# Side-chain edits in a minibinder against the bacteriophage lambda side tail fibre

The target is side tail fibre-repeat-2 of bacteriophage lambda Stf.

Target sequence: MTTYYVNELSGLYSLPVVKPSATTGVGGRLRRYSGSITLNTQTTADTIVVAQIPAGADFAFGVITSSVSLGTSTVAIGYAGATGAYRAAATFTATDTPTPFGVTAAVKAAPLLTEQQVFITIGVASLPASGTLVVDLYFANV

Starting minibinder: SNSRRRWRRVTLALRVMHDLRQEYRKGSGKSDEEIFKEAVKILSEYFSENQIRFMFDFMMQMSDERQEMIIEAMMEHAQ

Here is the predicted structure of the unmutated complex.
């Protein structure tokens, strides 16, 4: 069981640097949280932390990009108790192609009630032995 | 950079889908599947049909306002 942190968090094991933003509803400026991880055969028992997101943040969408096909592995993106809140568990086989993800019928965007660690959950198979996976998350009210 | 070029390409794909849906809403009578097939014709040089389907399904679940917000954010990043 290994917890991996994206490169942007490697010197800090808890929180990304988050600049204050004006409090706005939908239509305000979005904050981008970006994390990259070197693929190294991370298993279904491993966790990859992408970002620490403050309370009150309202998820808009995300973008997933990989230099290699993730094969039969599934990737879910979310937080504790809702590991697929932002991206339901699904394969991702496109290469070098930023791919948006987000709102599903099962998860309507609501502002976070508490600060949350957002992480990747791996299913079905281990991730590839090499390559780079990038996840971008866009939030309002940050 | 090559990363920015790829990002711009995806942003263009999302804009194409947004614009095609606007044509549908003007009462053109096109079904979602007809709109998808037009998106494939435009975007197949750059994306596989599976990639286009995924982006299309993502966008068609969004309101016009949210589509515009996503496209704006991605354009800003690409700059």
């Amino acid at each position: 069981m290994t917890t991996y942190y994206v490169n942007e968090l490697s010197g800090l094991y808890s929180l990304p640097v988050v600049k204050p933003s004006a409090t706005t509803g939908v239509g305000g400026r979005l904050r981008r949280y970006s994390g990259s991880i070197t693929l190294n055969t991370q298993t279904t028992a491993d966790t990859i932390v992408v970002a620490q997101i403050p309370a009150g943040a309202d998820f808009a969408f995300g973008v997933i990009t990989s230099s290699v096909s993730l094969g039969t592995s599934t990737v879910a993106i979310g937080y504790a108790g809702a590991t697929g809140a932002y991206r339901a568990a699904a394969t991702f086989t496109a290469t070098d192609t930023p791919t948006p993800f987000g709102v599903t019928a099962a998860v309507k965007a609501a502002p976070l009630l508490t600060e949350q660690q957002v992480f990747i959950t791996i299913g079905v198979a281990s991730l590839p032995a090499s390559g780079t996976l990038v996840v971008d998350l866009y939030f309002a009210n940050v | 950079s090559n990363s920015r070029r790829r990002w711009r390409r995806v942003t263009l794909a999302l804009r194409v889908m947004h614009d095609l849906r606007q044509e549908y809403r003007k009462g053109s009578g096109k079904s979602d599947e007809e709109i998808f097939k037009e998106a494939v014709k435009i975007l197949s040089e750059y994306f596989s049909e599976n990639q286009i389907r995924f982006m299309f399904d993502f966008m068609m679940q969004m309101s016009d306002e949210r589509q515009e917000m996503i496209i704006e954010a991605m354009m800003e990043h690409a700059q």

All structures and effects on binding described here come from computational predictions of the complex, not from measurements.

## Binder helix 1 and target residues D96 to P100

The first variant changes L to F at position 14, in binder helix 1, and ranks far lower than the starting design. L14 rests against target P100, whereas with F14 the binder cannot be placed reliably on the target. The larger, rigid ring may not fit where leucine does, although there are no new contacts to confirm this.

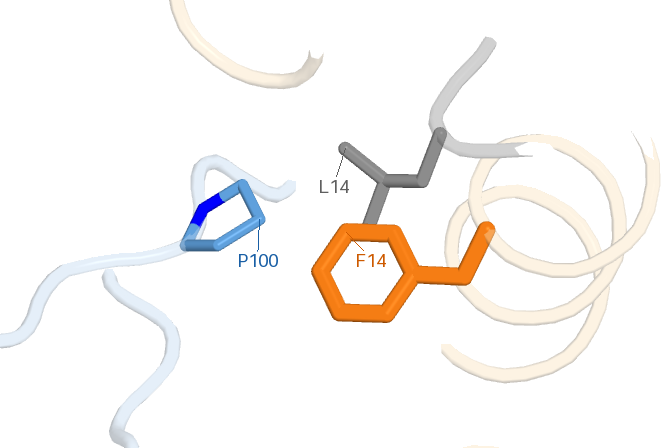
L to F at position 14 is shown beside target P100, with the old side chain in gray, the new one in orange and the target in blue. Throughout, dashed lines are the polar contacts of just the one model drawn; the text counts only contacts that most of the models share.

Changing R to Q at position 6 of the starting design makes the modelled interaction stronger. R6 hydrogen-bonds to the backbone of target D96 and lies against D96 and P98. Q6 stays against D96 and hydrogen-bonds to T97 instead, while binder W7 loses its contact with target D136 and binder Q51 its bond to T97. A shorter, neutral side chain may suit this target loop, and the edit is carried forward.

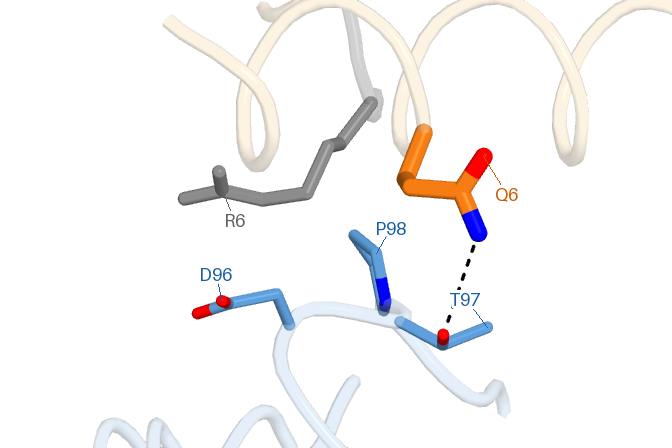
R to Q at position 6 is shown with target D96, T97 and P98.

## Binder helices 3 and 4 and the loop between them

F to L at position 54, in helix 3, is predicted to be helpful and joins the best design so far. F54 leans on target T99, but L54 has no consistent partner. Elsewhere, binder Q51 regains its hydrogen bond to target T97 as Q6 loses its own, and binder R66 gains one to the backbone of target A60. The benefit may therefore be indirect, with the smaller side chain letting the binder settle differently.

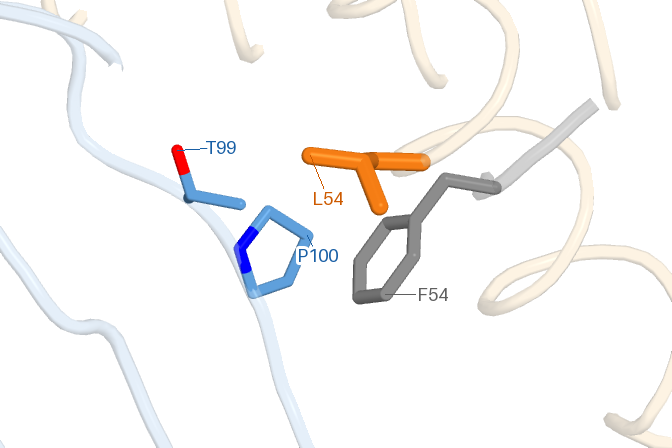
F to L at position 54 is shown with target T99 and P100.

With E to R at position 65, in helix 4, computed binding stays about level. E65 makes no lasting contact, and R65 only grazes target V26 and G27, neither of which offers a charged partner. The edit is not kept.

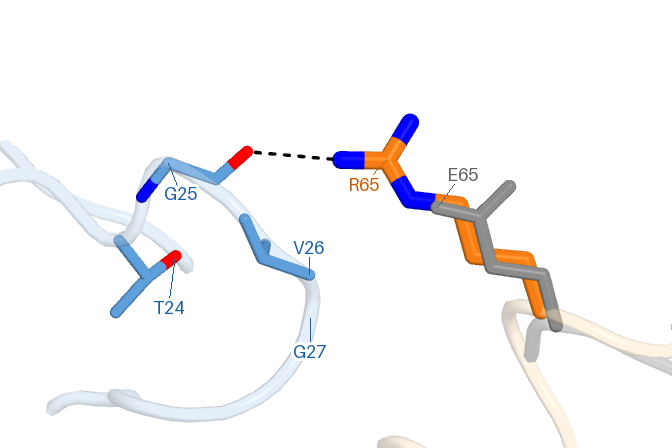
E to R at position 65 is shown with target T24, G25, V26 and G27.

Computed binding goes up with M to F at position 55, in helix 3. In the best design so far M55 only brushes target P100, whereas F55 sits against both T99 and P100. Aromatic rings often pack well on proline, and the broad face of phenylalanine probably covers this strand better than flexible methionine. F55 is retained.

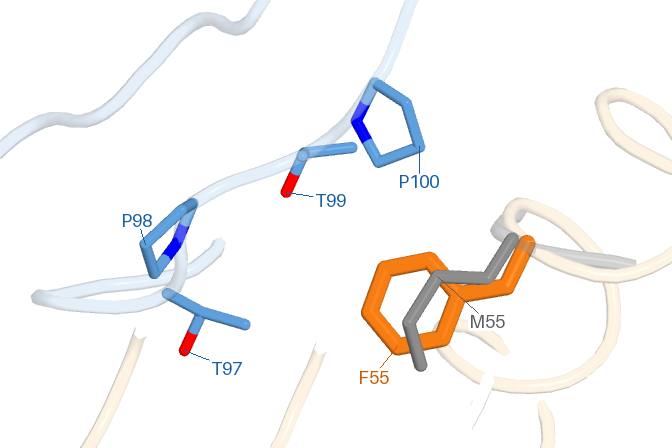
M to F at position 55 is shown with target residues T97 to P100.

The next variant combines T to A at position 11, L to T at position 54, M to F at position 62 and R to Y at position 66. It ranks higher and becomes the best design so far. Position 11, in helix 1, has no regular target contact before or after. L54 has by now come to rest on target T99, which T54 touches only lightly.

In the binder loop, F62 lies against target V107 as M62 does. In helix 4, Y66 preserves the arginine's contact with V107 and its hydrogen bond to the target A60 backbone, and adds packing against A60. Aromatic rings plausibly suit this small nonpolar patch, but the gain cannot be assigned to any one of the four edits.

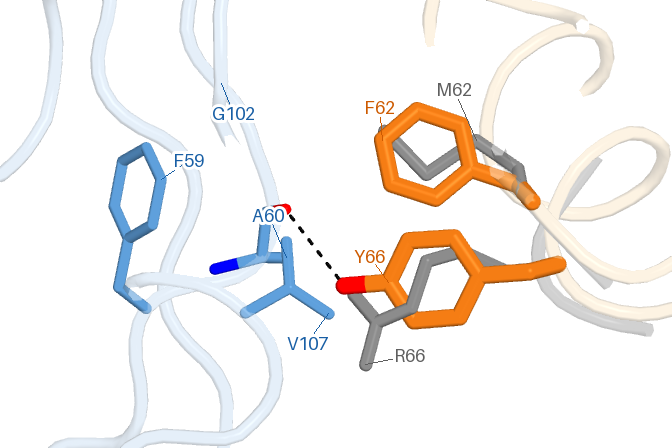
R to Y at position 66 and M to F at position 62 are shown with target F59, A60, G102 and V107.

Q to T at position 51, in helix 3, is predicted to be tolerated, with no clear gain. Both side chains skim target A94 and T97, so little changes locally, although binder W7 picks up a contact with target Y138. Q51 stays.

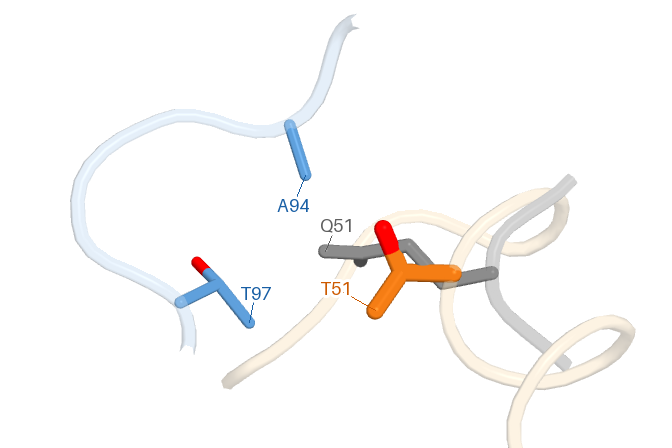
Q to T at position 51 is shown with target A94 and T97.

Together, A to V at position 11, A to V at position 39, Q to T at position 51 and Y to N at position 66 make the modelled interaction weaker, and none is adopted. Position 11 and position 39, in helix 2, have no stable target contact in either form, and T51 just reaches target T97. N66 gives up the tyrosine's backbone hydrogen bond and its packing against target A60 and V107.

Binder Q6 also loses its contact with target P98, binder Q61 its hydrogen bond to target T104, and binder F62 its contact with V107. Asparagine may be too short to do the work of tyrosine, but the valines could also disturb the binder's own packing. Only T51 has been tested alone, with little effect.

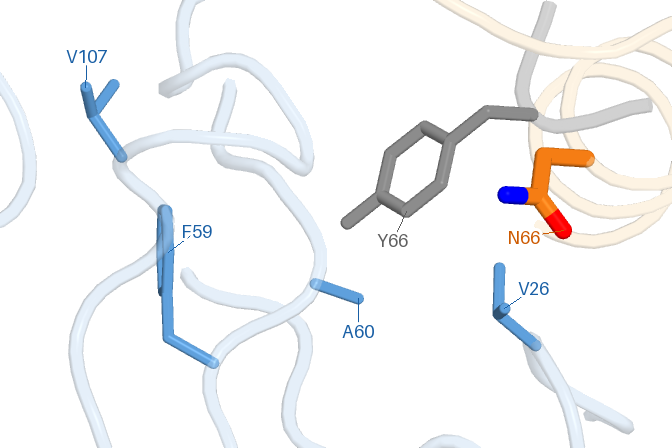
Y to N at position 66 is shown with target V26, F59, A60 and V107.

F to Y at position 55 is predicted to be harmful, so F55 remains. The ring still covers target T99 and P100, but binder F47 no longer meets target T97. The added hydroxyl may be hard to accommodate without a hydrogen-bond partner, or it may shift the neighbouring packing.

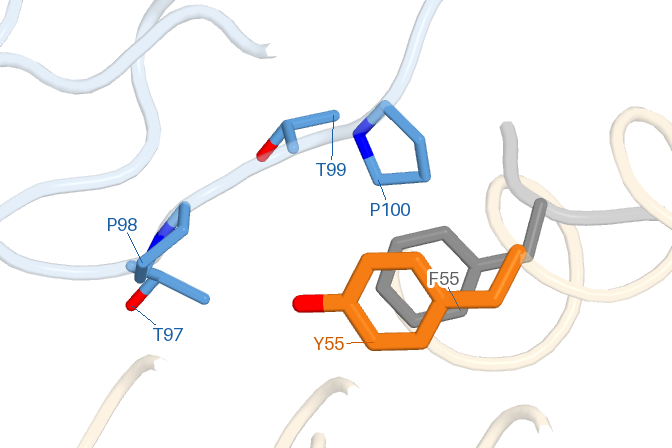
F to Y at position 55 is shown with target residues T97 to P100.

A variant with Q to K at position 61, in helix 3, ranks about the same as the best design so far and is set aside. Q61 hydrogen-bonds to the backbone of target G102 and T104 and to the T104 side chain, and it lies against V103. K61 keeps only the bond to G102. The contacts do not explain why these losses cost so little.

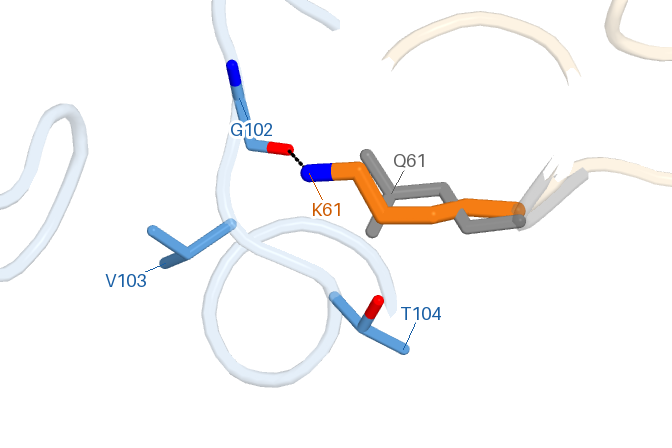
Q to K at position 61 is shown with target G102, V103 and T104.

## The target's strands and the surrounding rim

W to Y at position 7, in helix 1, leaves the modelled interaction essentially unchanged. Both rings contact target V63, P98 and D136, and tyrosine adds hydrogen bonds to D136 and Y138. These may only offset the smaller ring or the cost of stripping water from polar groups. W7 is kept.

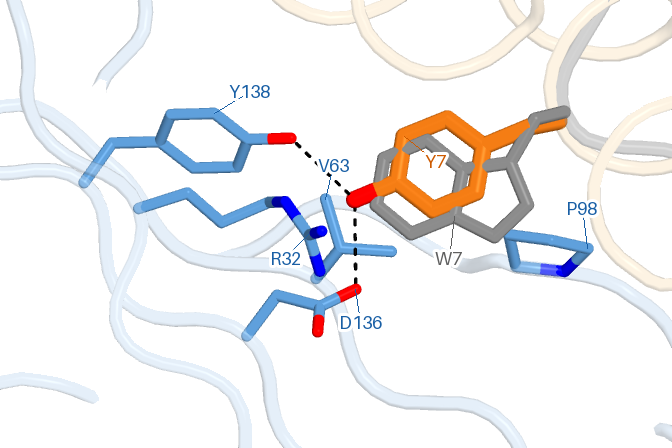
W to Y at position 7 is shown with target R32, V63, P98, D136 and Y138, with the old binder superimposed on the new pose.

F to Y at position 62 is predicted to be harmless but brings no advantage, and it is not carried forward. Y62 stays against target V107 and hydrogen-bonds to the A60 backbone, while binder Y66 loses both its bond to A60 and its packing there. The two tyrosines appear to compete for one site.

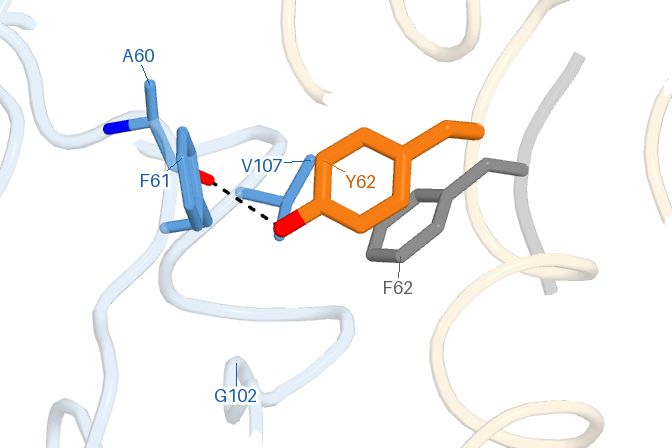
F to Y at position 62 is shown with target A60, F61, G102 and V107.

Computed binding holds steady with S to T at position 1, and S1 stays. Neither residue at the binder's N terminus engages the target consistently. Elsewhere, binder Q51 gains packing against target A94 and binder Y66 trades packing on target A60 for V26, with no evident net effect.

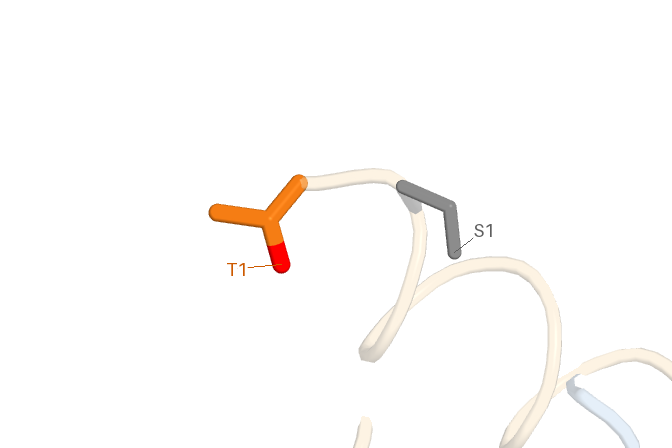
S to T at position 1 is shown with the old binder superimposed on the new pose and no target residue near enough to draw.

M to I at position 69, in helix 4, makes little difference to the ranking and is not adopted. M69 lies against target L30, whereas I69 meets V26. One hydrophobic contact seems to replace another of similar value.

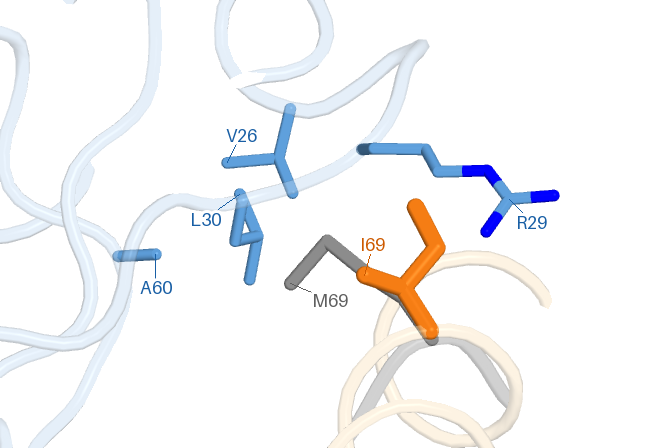
M to I at position 69 is shown with target V26, R29, L30 and A60.

Q to F at position 51 is predicted to be highly damaging, and Q51 remains. Glutamine makes only glancing contact with target A94 and T97. Phenylalanine presses against A94, and binder F47 loses its contact with T97. Since threonine is tolerated here, a bulky ring may crowd this target loop. The F47 loss is unlikely to explain the drop alone, because it also occurs in the Y62 variant without a penalty.

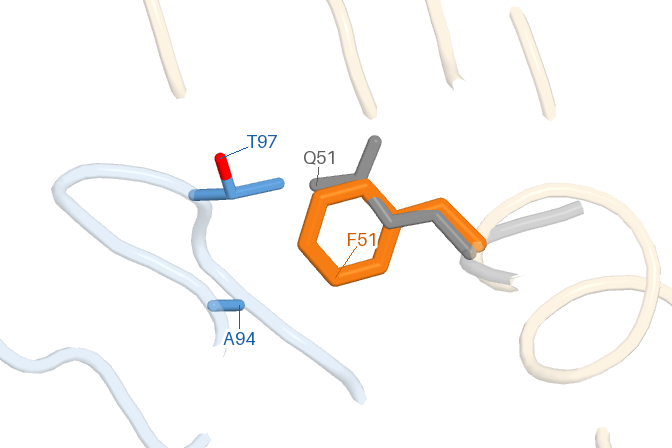
Q to F at position 51 is shown with target A94 and T97.

With E to V at position 72, in helix 4, the modelled interaction is about as strong as before. E72 scarcely reaches target V26 and V72 has no persistent contact, which suggests that the position contributes little. E72 is retained.

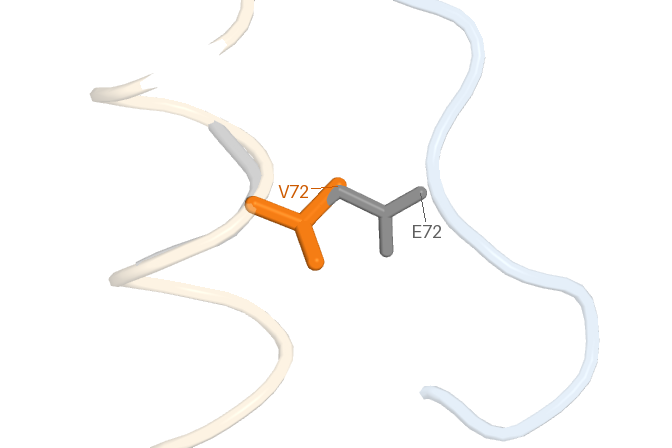
E to V at position 72 is shown with the old binder superimposed on the new pose and no target residue near enough to draw.

When W to N at position 7, F to Y at position 55, M to V at position 69 and I to L at position 70 are combined, computed binding goes down sharply, and the edits are discarded. Beforehand, W7 contacts target V63, P98 and D136, F55 covers target T99 and P100, M69 meets target L30, and I70 meets target F61. Afterwards the prediction gives no dependable arrangement of the complex. Y55 is already unfavorable alone, and removing the ring at position 7 may add to the damage, but the contributions cannot be separated.

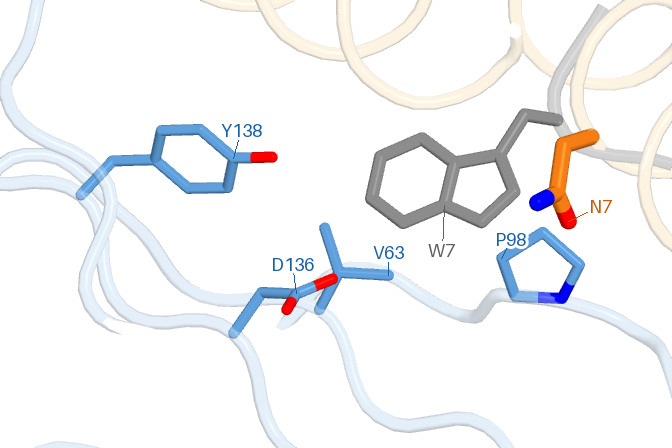
W to N at position 7 is shown with target V63, P98, D136 and Y138.

## The interface as a whole

The best design overall is the variant that adds A11, T54, F62 and Y66 to the earlier Q6 and F55. It ranks far higher than the starting design, and its interface is predicted with confidence.

Final sequence: SNSRRQWRRVALALRVMHDLRQEYRKGSGKSDEEIFKEAVKILSEYFSENQIRTFFDFMMQFSDEYQEMIIEAMMEHAQ

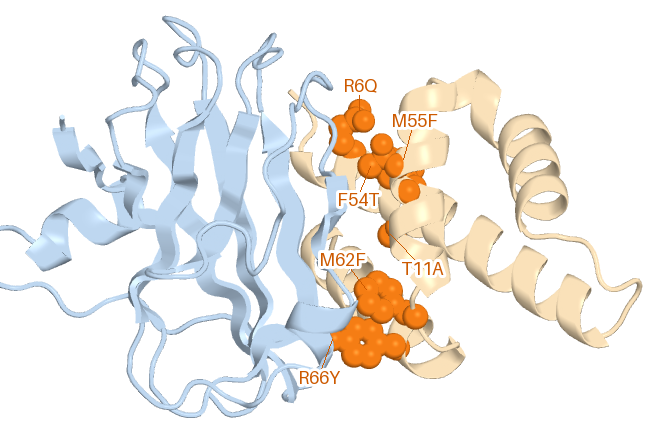
The final complex is shown with the target in pale blue, the binder in pale orange and the side chains that differ from the start as orange spheres.

The predictions favor a largely hydrophobic binder face along target P98 to F101. Binder W7 and V10 cover P98, while L14, F55 and F58 gather around P100. Position 7 accepts tryptophan or tyrosine, and position 55 does better with phenylalanine than with methionine or tyrosine. Binder F58, I70, A73 and M74 surround target F61, although none is tested individually, and methionine or isoleucine serves at position 69.

Near target A60 and V107, the favored combination has aromatic residues at binder positions 62 and 66, with a tyrosine hydrogen-bonding to the A60 backbone. Polar residues suit the target's loops: glutamine at binder position 6, glutamine or threonine at 51, and glutamine or lysine at 61. Position 54 appears to prefer something smaller than phenylalanine.

The predictions argue against phenylalanine at position 14 or 51 and tyrosine at 55. Less certainly, since the evidence comes from combined edits, they also disfavor replacing the rings at positions 7 and 66 with asparagine.